Researcher: The target is 5-carboxymethyl-2-hydroxymuconate Delta-isomerase from Pseudomonas aeruginosa, possibly just one domain of it. The site takes in a beta strand, a neighbouring helix and the N-terminus, and the design is a 77-residue minibinder.

The target sequence is: MPHLVIEATANLRLETSPGELLEQANAALFASGQFGEADIKSRFVTLEAYRQGTAAVERAYLHACLSILDGRDAATRQALGESLCEVLAGAVAGGGEEGVQVSGGEEGVQV

The starting binder is: RDRIREEYREEYGEDVDLTWIHLRAFRDPEDGFIRFRIQAFLEDADGNVRLIEAYDIEIDPRGRVRRVRRFRFARRR

Predicted starting complex, target first:
């Protein structure tokens, strides 16, 4: 019964909708072979109040948290994390190459 | 976390050991890299939490993924 929560600052530009991002994340988790399809639960939360650091620049960030039953080995945990990283990187970058390109055009102060 | 822990308790009828995998992403304004810090925690059935591994992944401005390094702070028994 895996739970995935993705939190993103409201100023983070995403190349995919939150719904599409969750669909891609669930597909990646299912493709791992670790979970039953119907057991994967995910949600997206937009952070309306956020702050990164003390500098007078606009910044955007994302935090994802996956919870799973314990009992998997280190290699499996790393594969899950890397698969999610690839999904998240694609959503942030929207790129045509492997990887992520941050689209937060300006650095700024968070609310 | 408390809500998610509660859902596990409801599903299994008892508290169980959980693994939490956190992925934090930010863009470094100095070089344009996107950096992921990944941390895995064990939360036992009593609610005690410990970090079991951490590692970083970098994505350069061209979108290429690089694994930077791994850290293990405690081993599974």
């Amino acid at each position: 019964m895996p739970h995935l929560v993705i939190e993103a600052t409201a100023n983070l530009r995403l190349e995919t909708s939150p719904g599409e991002l969750l669909e891609q994340a669930n597909a990646a988790l299912f493709a791992s072979g670790q979970f039953g399809e119907a057991d994967i639960k995910s949600r997206f939360v937009t952070l309306e109040a956020y702050r990164q650091g003390t500098a007078a620049v606009e910044r955007a960030y994302l935090h994802a948290c996956l919870s799973i039953l314990d009992g998997r080995d280190a290699a499996t945990r790393q594969a899950l994390g890397e698969s999610l990283c690839e999904v998240l990187a694609g959503a942030v970058a929207g790129g045509g190459e492997e990887g992520v390109q941050v689209s937060g055009g300006e650095e700024g102060v968070q609310v | 976390r408390d809500r998610i822990r509660e859902e596990y308790r409801e599903e299994y009828g008892e508290d169980v050991d959980l693994t939490w995998i956190h992925l934090r992403a930010f863009r470094d304004p100095e070089d344009g890299f996107i950096r992921f810090r990944i941390q895995a925690f064990l939360e036992d059935a009593d609610g005690n939490v410990r970090l079991i591994e951490a590692y970083d992944i970098e994505i350069d401005p061209r979108g290429r993924v690089r694994r930077v390094r791994r850290f293990r702070f405690a081993r599974r028994r």

How do they meet?

Modeller: The binder's first strand pairs with the target's strand from L62 to I68. Its sheet rests against the target's helix around R77 to A89, and its own helix covers the target's M1, H3 and L69. All structures and outcomes here are computed, and none has been confirmed by experiment. Each mutant is compared with the baseline, the best design up to that point.

Researcher: Binder L18, at the beginning of the first strand, rests on the target's L69. What does L18F do?

Modeller: It is predicted to be deleterious. The ring only grazes the target's I68, L69 and D70, the pose shifts, and binder E7 loses its hydrogen bond to target H3. Phenylalanine may fit this corner less well than the more flexible leucine.

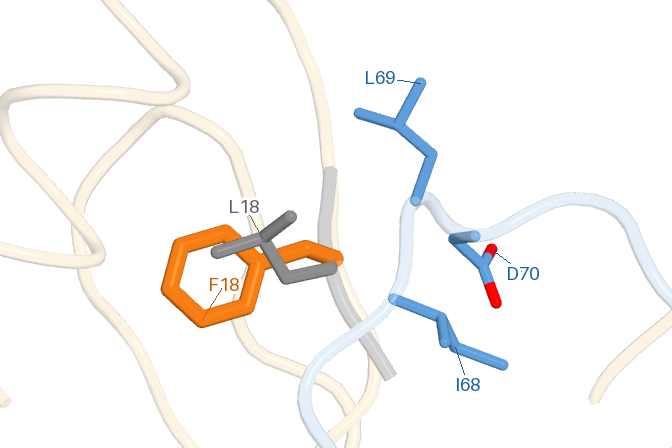
L18F beside the target's I68, L69 and D70, with the old side chain gray, the new one orange and target residues blue. Dashes in these pictures mark polar contacts in a single prediction; some don't hold up in repeat predictions, and the text doesn't count them.

Researcher: Binder F36, on the second strand, lies against the target's C85, L88 and A89. What about F36R?

Modeller: That mutant scores far below the baseline. Arginine finds no stable contact, and binder A25 loses its backbone pairing with target L62. This nonpolar patch probably offers a charge nothing to make up for shedding its water.

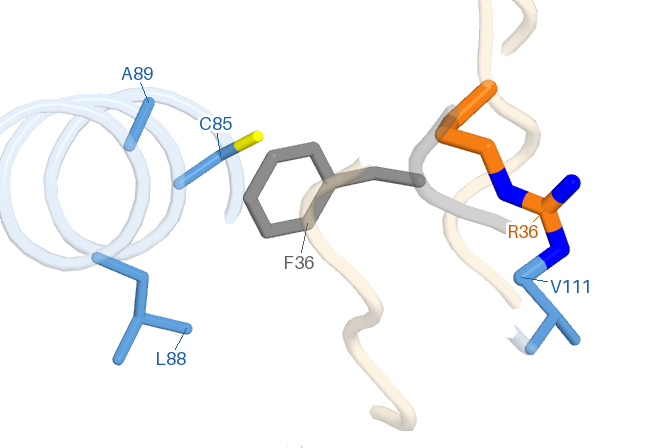
F36R with the target's C85, L88, A89 and V111.

Researcher: In the binder's helix, E11 touches the target's M1. And E11Y?

Modeller: The prediction is neutral. Tyrosine also leans on M1, so the acidic group seems dispensable.

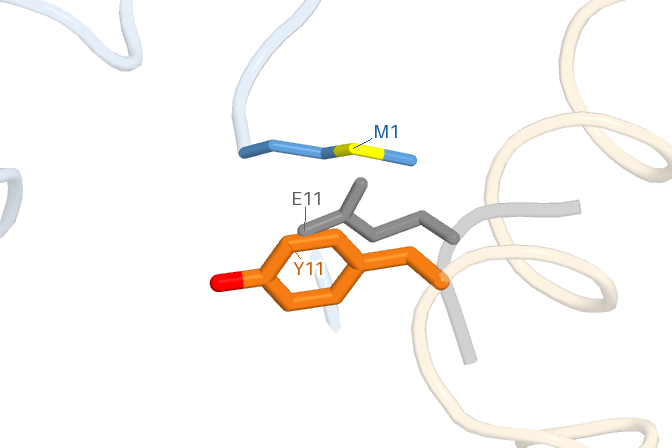
E11Y with the target's M1.

Researcher: Next door, binder Y12 sits on the target's L69. How does Y12F fare?

Modeller: It scores level with the baseline. Phenylalanine keeps that contact, suggesting that the hydroxyl adds little against a leucine.

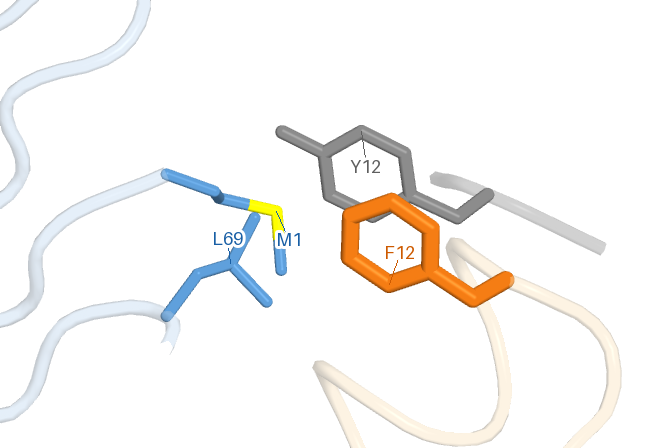
Y12F with the target's M1 and L69.

Researcher: Binder R76, in the tail, has no lasting contact with the target. What happens with R76H?

Modeller: Essentially nothing changes. Histidine makes no lasting contact either.

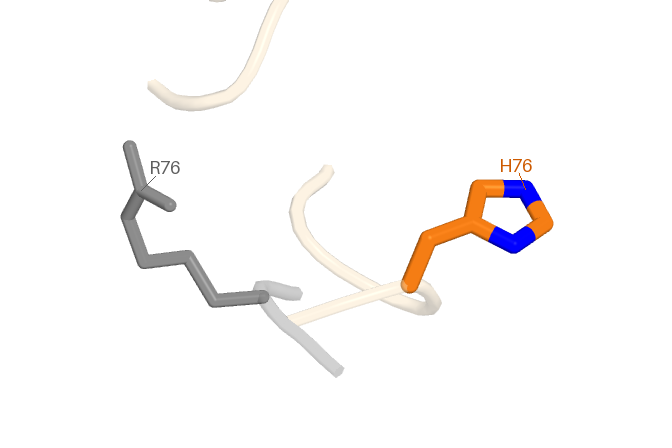
R76H, with the old binder laid onto the new pose and no target residue near enough to draw.

Researcher: Now L23R, I34V and I59Y together. Binder L23 pairs its backbone with the target's A64 and nestles among A64, G81, L84, C85 and L88. Binder I34 touches target V102, and I59 brushes target A89.

Modeller: The combination is predicted to be strongly deleterious. No reliable pose emerges, so there are no new contacts to read. A charge in the nonpolar pocket around position 23 is a plausible cause, but the three swaps cannot be separated.

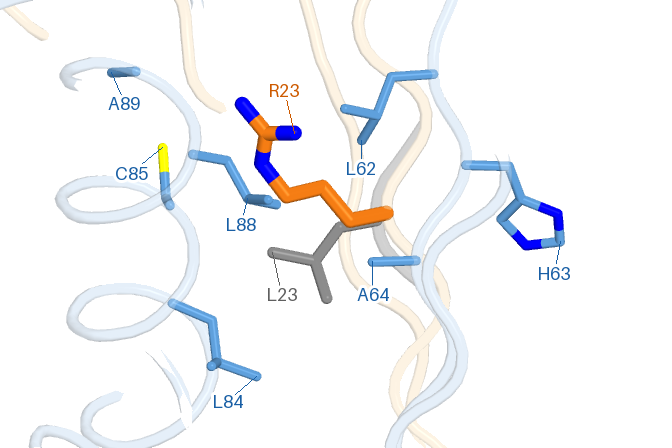
L23R laid onto the earlier design's pose, with target residues including A64, L84, C85 and L88.

Researcher: What about E7N, I21L and I57F? Binder E7 hydrogen-bonds to target H3, I21 pairs with target L66 and touches R77, and I57 rests on target C85.

Modeller: This mutant scores below the baseline. N7 touches H3 without the hydrogen bond, L21 keeps L66 but leaves R77, and F57 lies on the target's E82 instead of C85. Any of these losses could contribute.

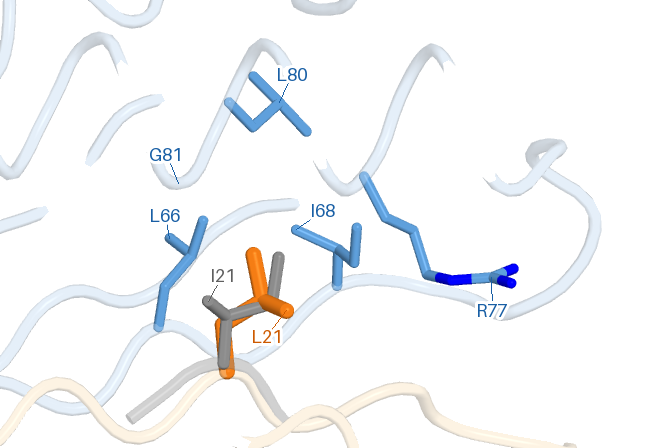
I21L with the target's L66, I68, R77, L80 and G81.

Researcher: Take I4E, H22T and P61L. Binder I4 lies on target H3, H22 hydrogen-bonds to target H63 and touches C65, and the loop residue P61 skims target Q101.

Modeller: Together they are predicted to be deleterious. E4 keeps H3 and gains a salt bridge to the target's R43, T22 retains only C65, and L61 grazes the target's A93 and G94. Losing H63 may outweigh the new charge pair, though no swap is isolated.

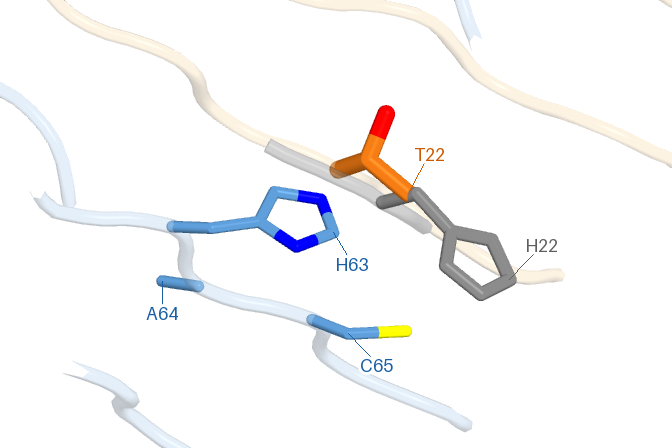
H22T with the target's H63, A64 and C65.

Researcher: Binder F26, on the first strand, only brushes the target's Q52. What does F26L give?

Modeller: A neutral prediction. Leucine settles against the target's G104, while binder Y55 loses its hydrogen bond to the backbone of target Q78. The ring does not appear essential.

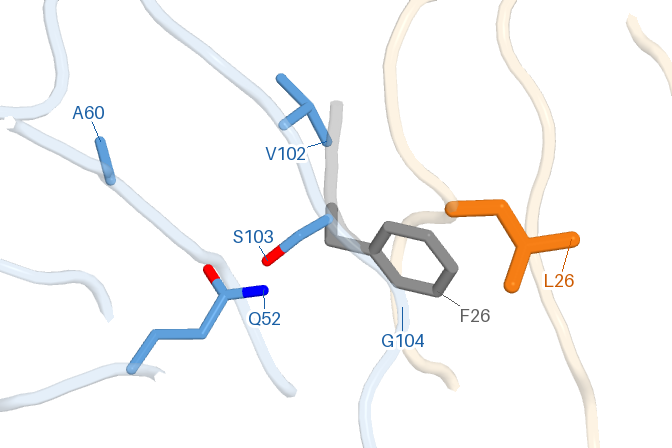
F26L with the target's Q52, A60, V102, S103 and G104.

Researcher: Binder W20, in the paired strand, lies over the target's C65 and S67. And W20R?

Modeller: It is predicted to be beneficial and becomes the baseline. Arginine keeps both contacts and adds a hydrogen bond to S67. Its long stem can cover the strand while its tip meets the polar serine, which may explain the gain. The pose also shifts, and binder E7 forms a salt bridge with target K41.

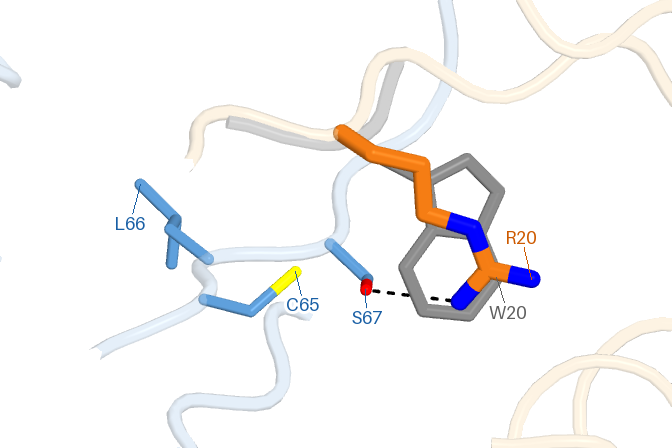
W20R with the target's C65, L66 and S67.

Researcher: With R20 in place, consider A25R, F26N and R70M. Binder A25 pairs with target L62, F26 now has no stable contact, and R70, on the fourth strand, grazes target Q78.

Modeller: The mutant falls far below the baseline. R25 keeps the pairing, N26 skims the target's Q52 and A60, and M70 skims its G105 to E107. Binder E7 and Y8 lose hydrogen bonds to target H3 and S67, so the pose shift may be the cost. Which swap drives it is unclear.

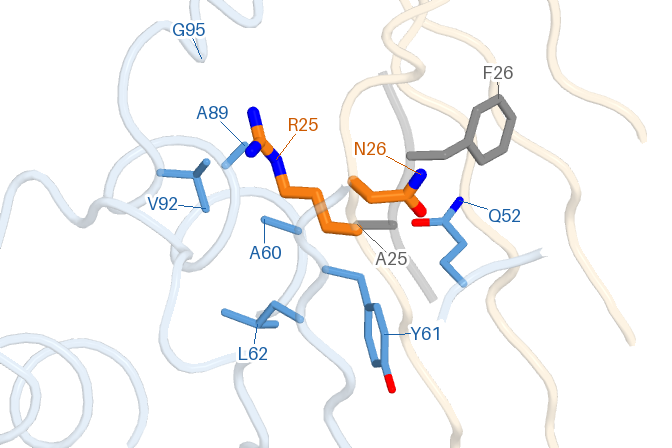
A25R and F26N with target residues including Q52, A60, Y61 and L62.

Researcher: What of I4S, L23S and R70Y? Binder I4 rests on target H3, L23 fills the pocket by target L84, C85 and L88, and R70 grazes target Q78.

Modeller: They are jointly predicted to be deleterious. S4 still touches H3, and Y70 lies against Q78 and hydrogen-bonds to it. S23 keeps its backbone bond to target A64 but loses the side-chain packing. The vacated pocket is a likely, though unproven, cause.

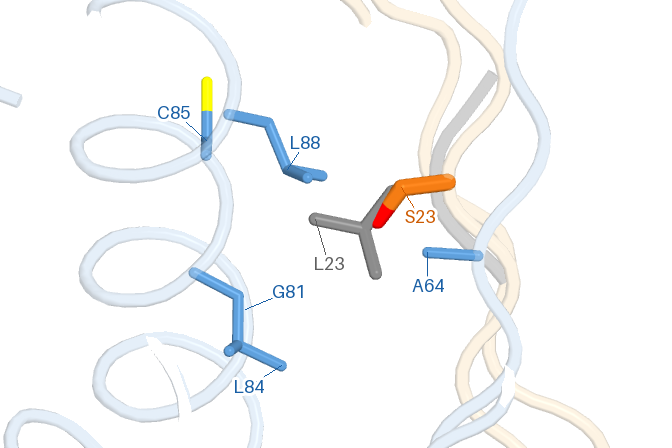
L23S with the target's A64, G81, L84, C85 and L88.

Researcher: Then E7L, R27F and E53I. Binder E7 bonds to the target's H3 and K41, R27 has no stable contact, and E53 forms a salt bridge with target R77.

Modeller: This set scores well below the baseline. L7 loses contact, F27 lies on the target's L12 and A60 and pairs with the A60 backbone, and I53 meets the target's E82 and C85. The new packing apparently fails to repay the lost polar bonds and shifted pose.

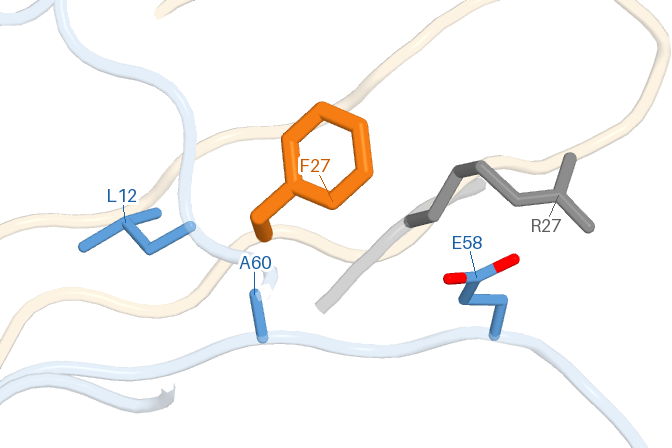
R27F with the target's L12, E58 and A60, the old binder laid onto the new pose.

Researcher: Binder Y8 hydrogen-bonds to the backbone of the target's M1 and S67, and touches M1, H3, I68 and L69. How does Y8F do?

Modeller: It comes out neutral. The hydrogen bonds go, but the ring touches all those residues, and binder Y12 picks up a bond to the M1 backbone. The packing seems to be what counts.

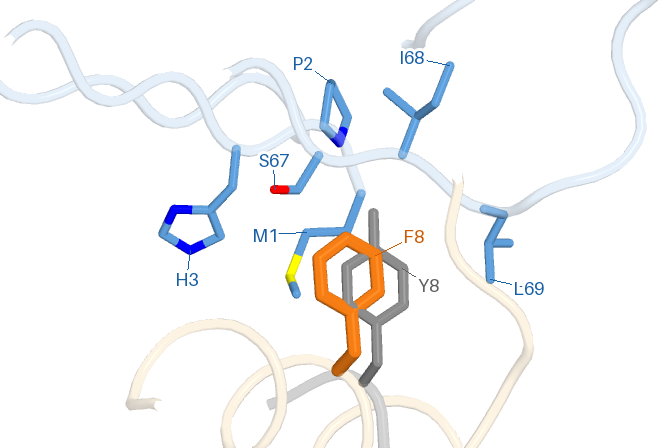
Y8F with the target's M1, P2, H3, S67, I68 and L69.

Researcher: Binder L23 is still in its pocket between the target's A64 and helix. What about L23I alone?

Modeller: It scores about the same as the baseline. Isoleucine keeps the backbone pairing and touches the target's L84 and C85, while binder I38 also reaches C85. A different nonpolar shape appears tolerable.

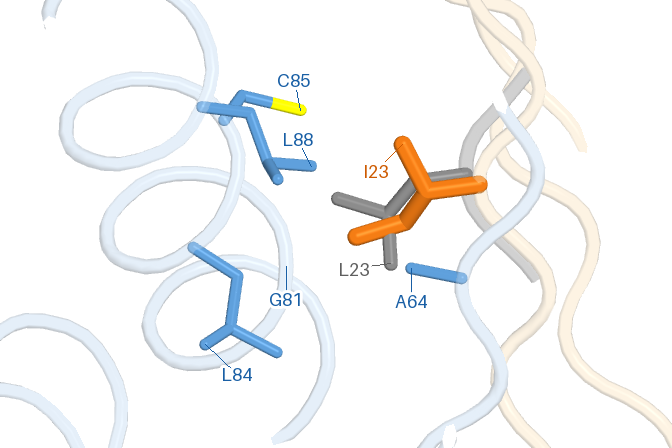
L23I with the target's A64, G81, L84, C85 and L88.

Researcher: Now T19H, R62S and R75M. Binder T19 pairs with target I68 and hydrogen-bonds to D70. In the binder's loops, R62 brushes target E97 and R75 has no lasting partner.

Modeller: The net prediction is neutral. H19 keeps those bonds and adds one to the target's R77, while S62 and M75 make no stable contact. Binder Y8 and L42 lose contacts, which may offset the addition.

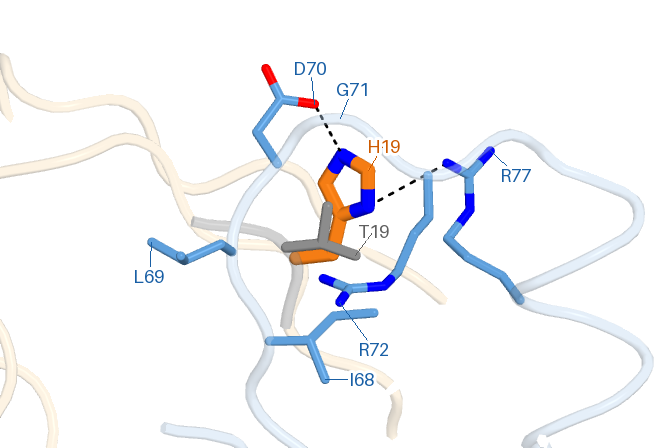
T19H with target residues including I68, D70 and R77.

Researcher: Binder R70 only grazes the target's Q78. What does R70Y do by itself?

Modeller: It is predicted to be neutral, although tyrosine rests on Q78 and hydrogen-bonds to target E82. That points to I4S or L23S as the trouble in the earlier combination.

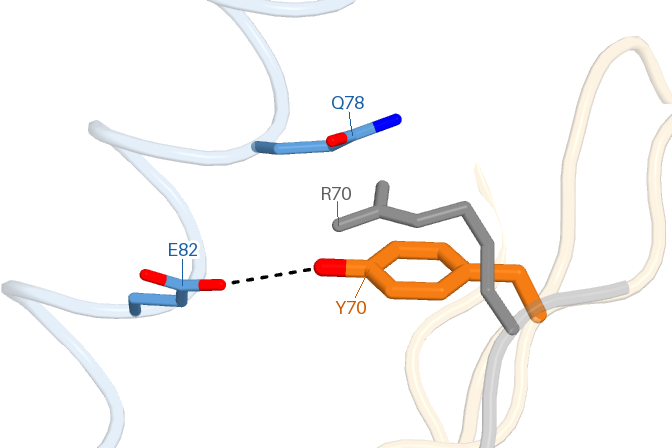
R70Y with the target's Q78 and E82.

Researcher: And Y8F, L23F and A40I together? Binder Y8 bonds to the target's M1 and S67, L23 occupies the pocket, and A40, on the second strand, has no stable contact.

Modeller: This mutant scores above the baseline and replaces it. F8 keeps the packing without the hydrogen bonds, F23 touches the target's A64, G81, L84, C85 and L88, and I40 reaches target R77. Since Y8F alone is neutral, a fuller pocket or the added contact from I40 probably helps, but neither can be credited separately.

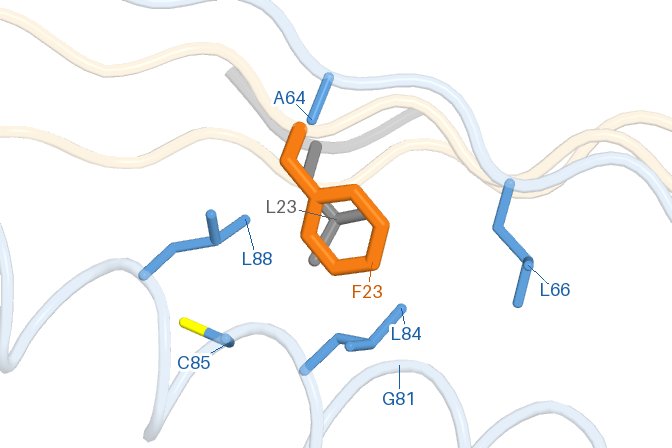
L23F with the target's A64, L66, G81, L84, C85 and L88.

Researcher: Which design is best overall?

Modeller: That one, which carries Y8F, W20R, L23F and A40I. It scores far above the start, with a confidently predicted interface in which the binder's fourth strand also pairs with the target's E106 and G108.

Its sequence is: RDRIREEFREEYGEDVDLTRIHFRAFRDPEDGFIRFRIQIFLEDADGNVRLIEAYDIEIDPRGRVRRVRRFRFARRR

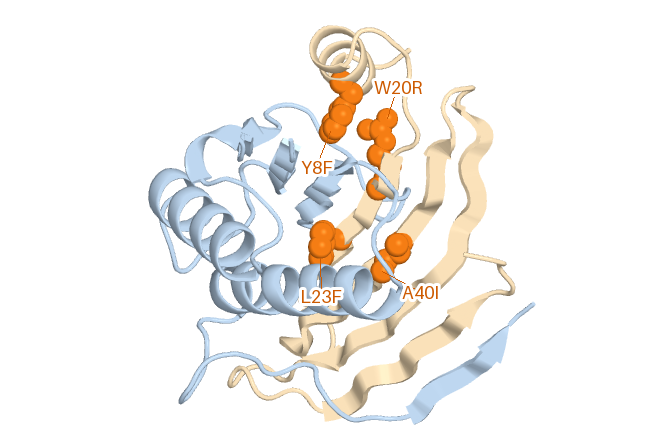
The whole final complex, with the target pale blue, the binder pale orange and side chains that differ from the start as orange spheres.

Researcher: So what does this target want from a binder?

Modeller: The predictions favor backbone pairing from binder positions 19, 21, 23 and 25 to the target's I68, L66, A64 and L62. Alongside it, they favor sizeable nonpolar side chains at 23 and 36 against the target's C85 and L88, and possibly isoleucine at 40. Arginine is preferred over tryptophan at 20, facing target S67. Rings at 8 and 12 suit the target's L69 with or without a hydroxyl.

The polar contacts of binder E7, H22 and E53 look worth keeping, though that evidence comes from combined swaps. The predictions argue against arginine at 36, phenylalanine at 18 and, less directly, charged or small polar residues at 23. Extra contacts at the margins, as at 26 or 70, bring no predicted gain by themselves.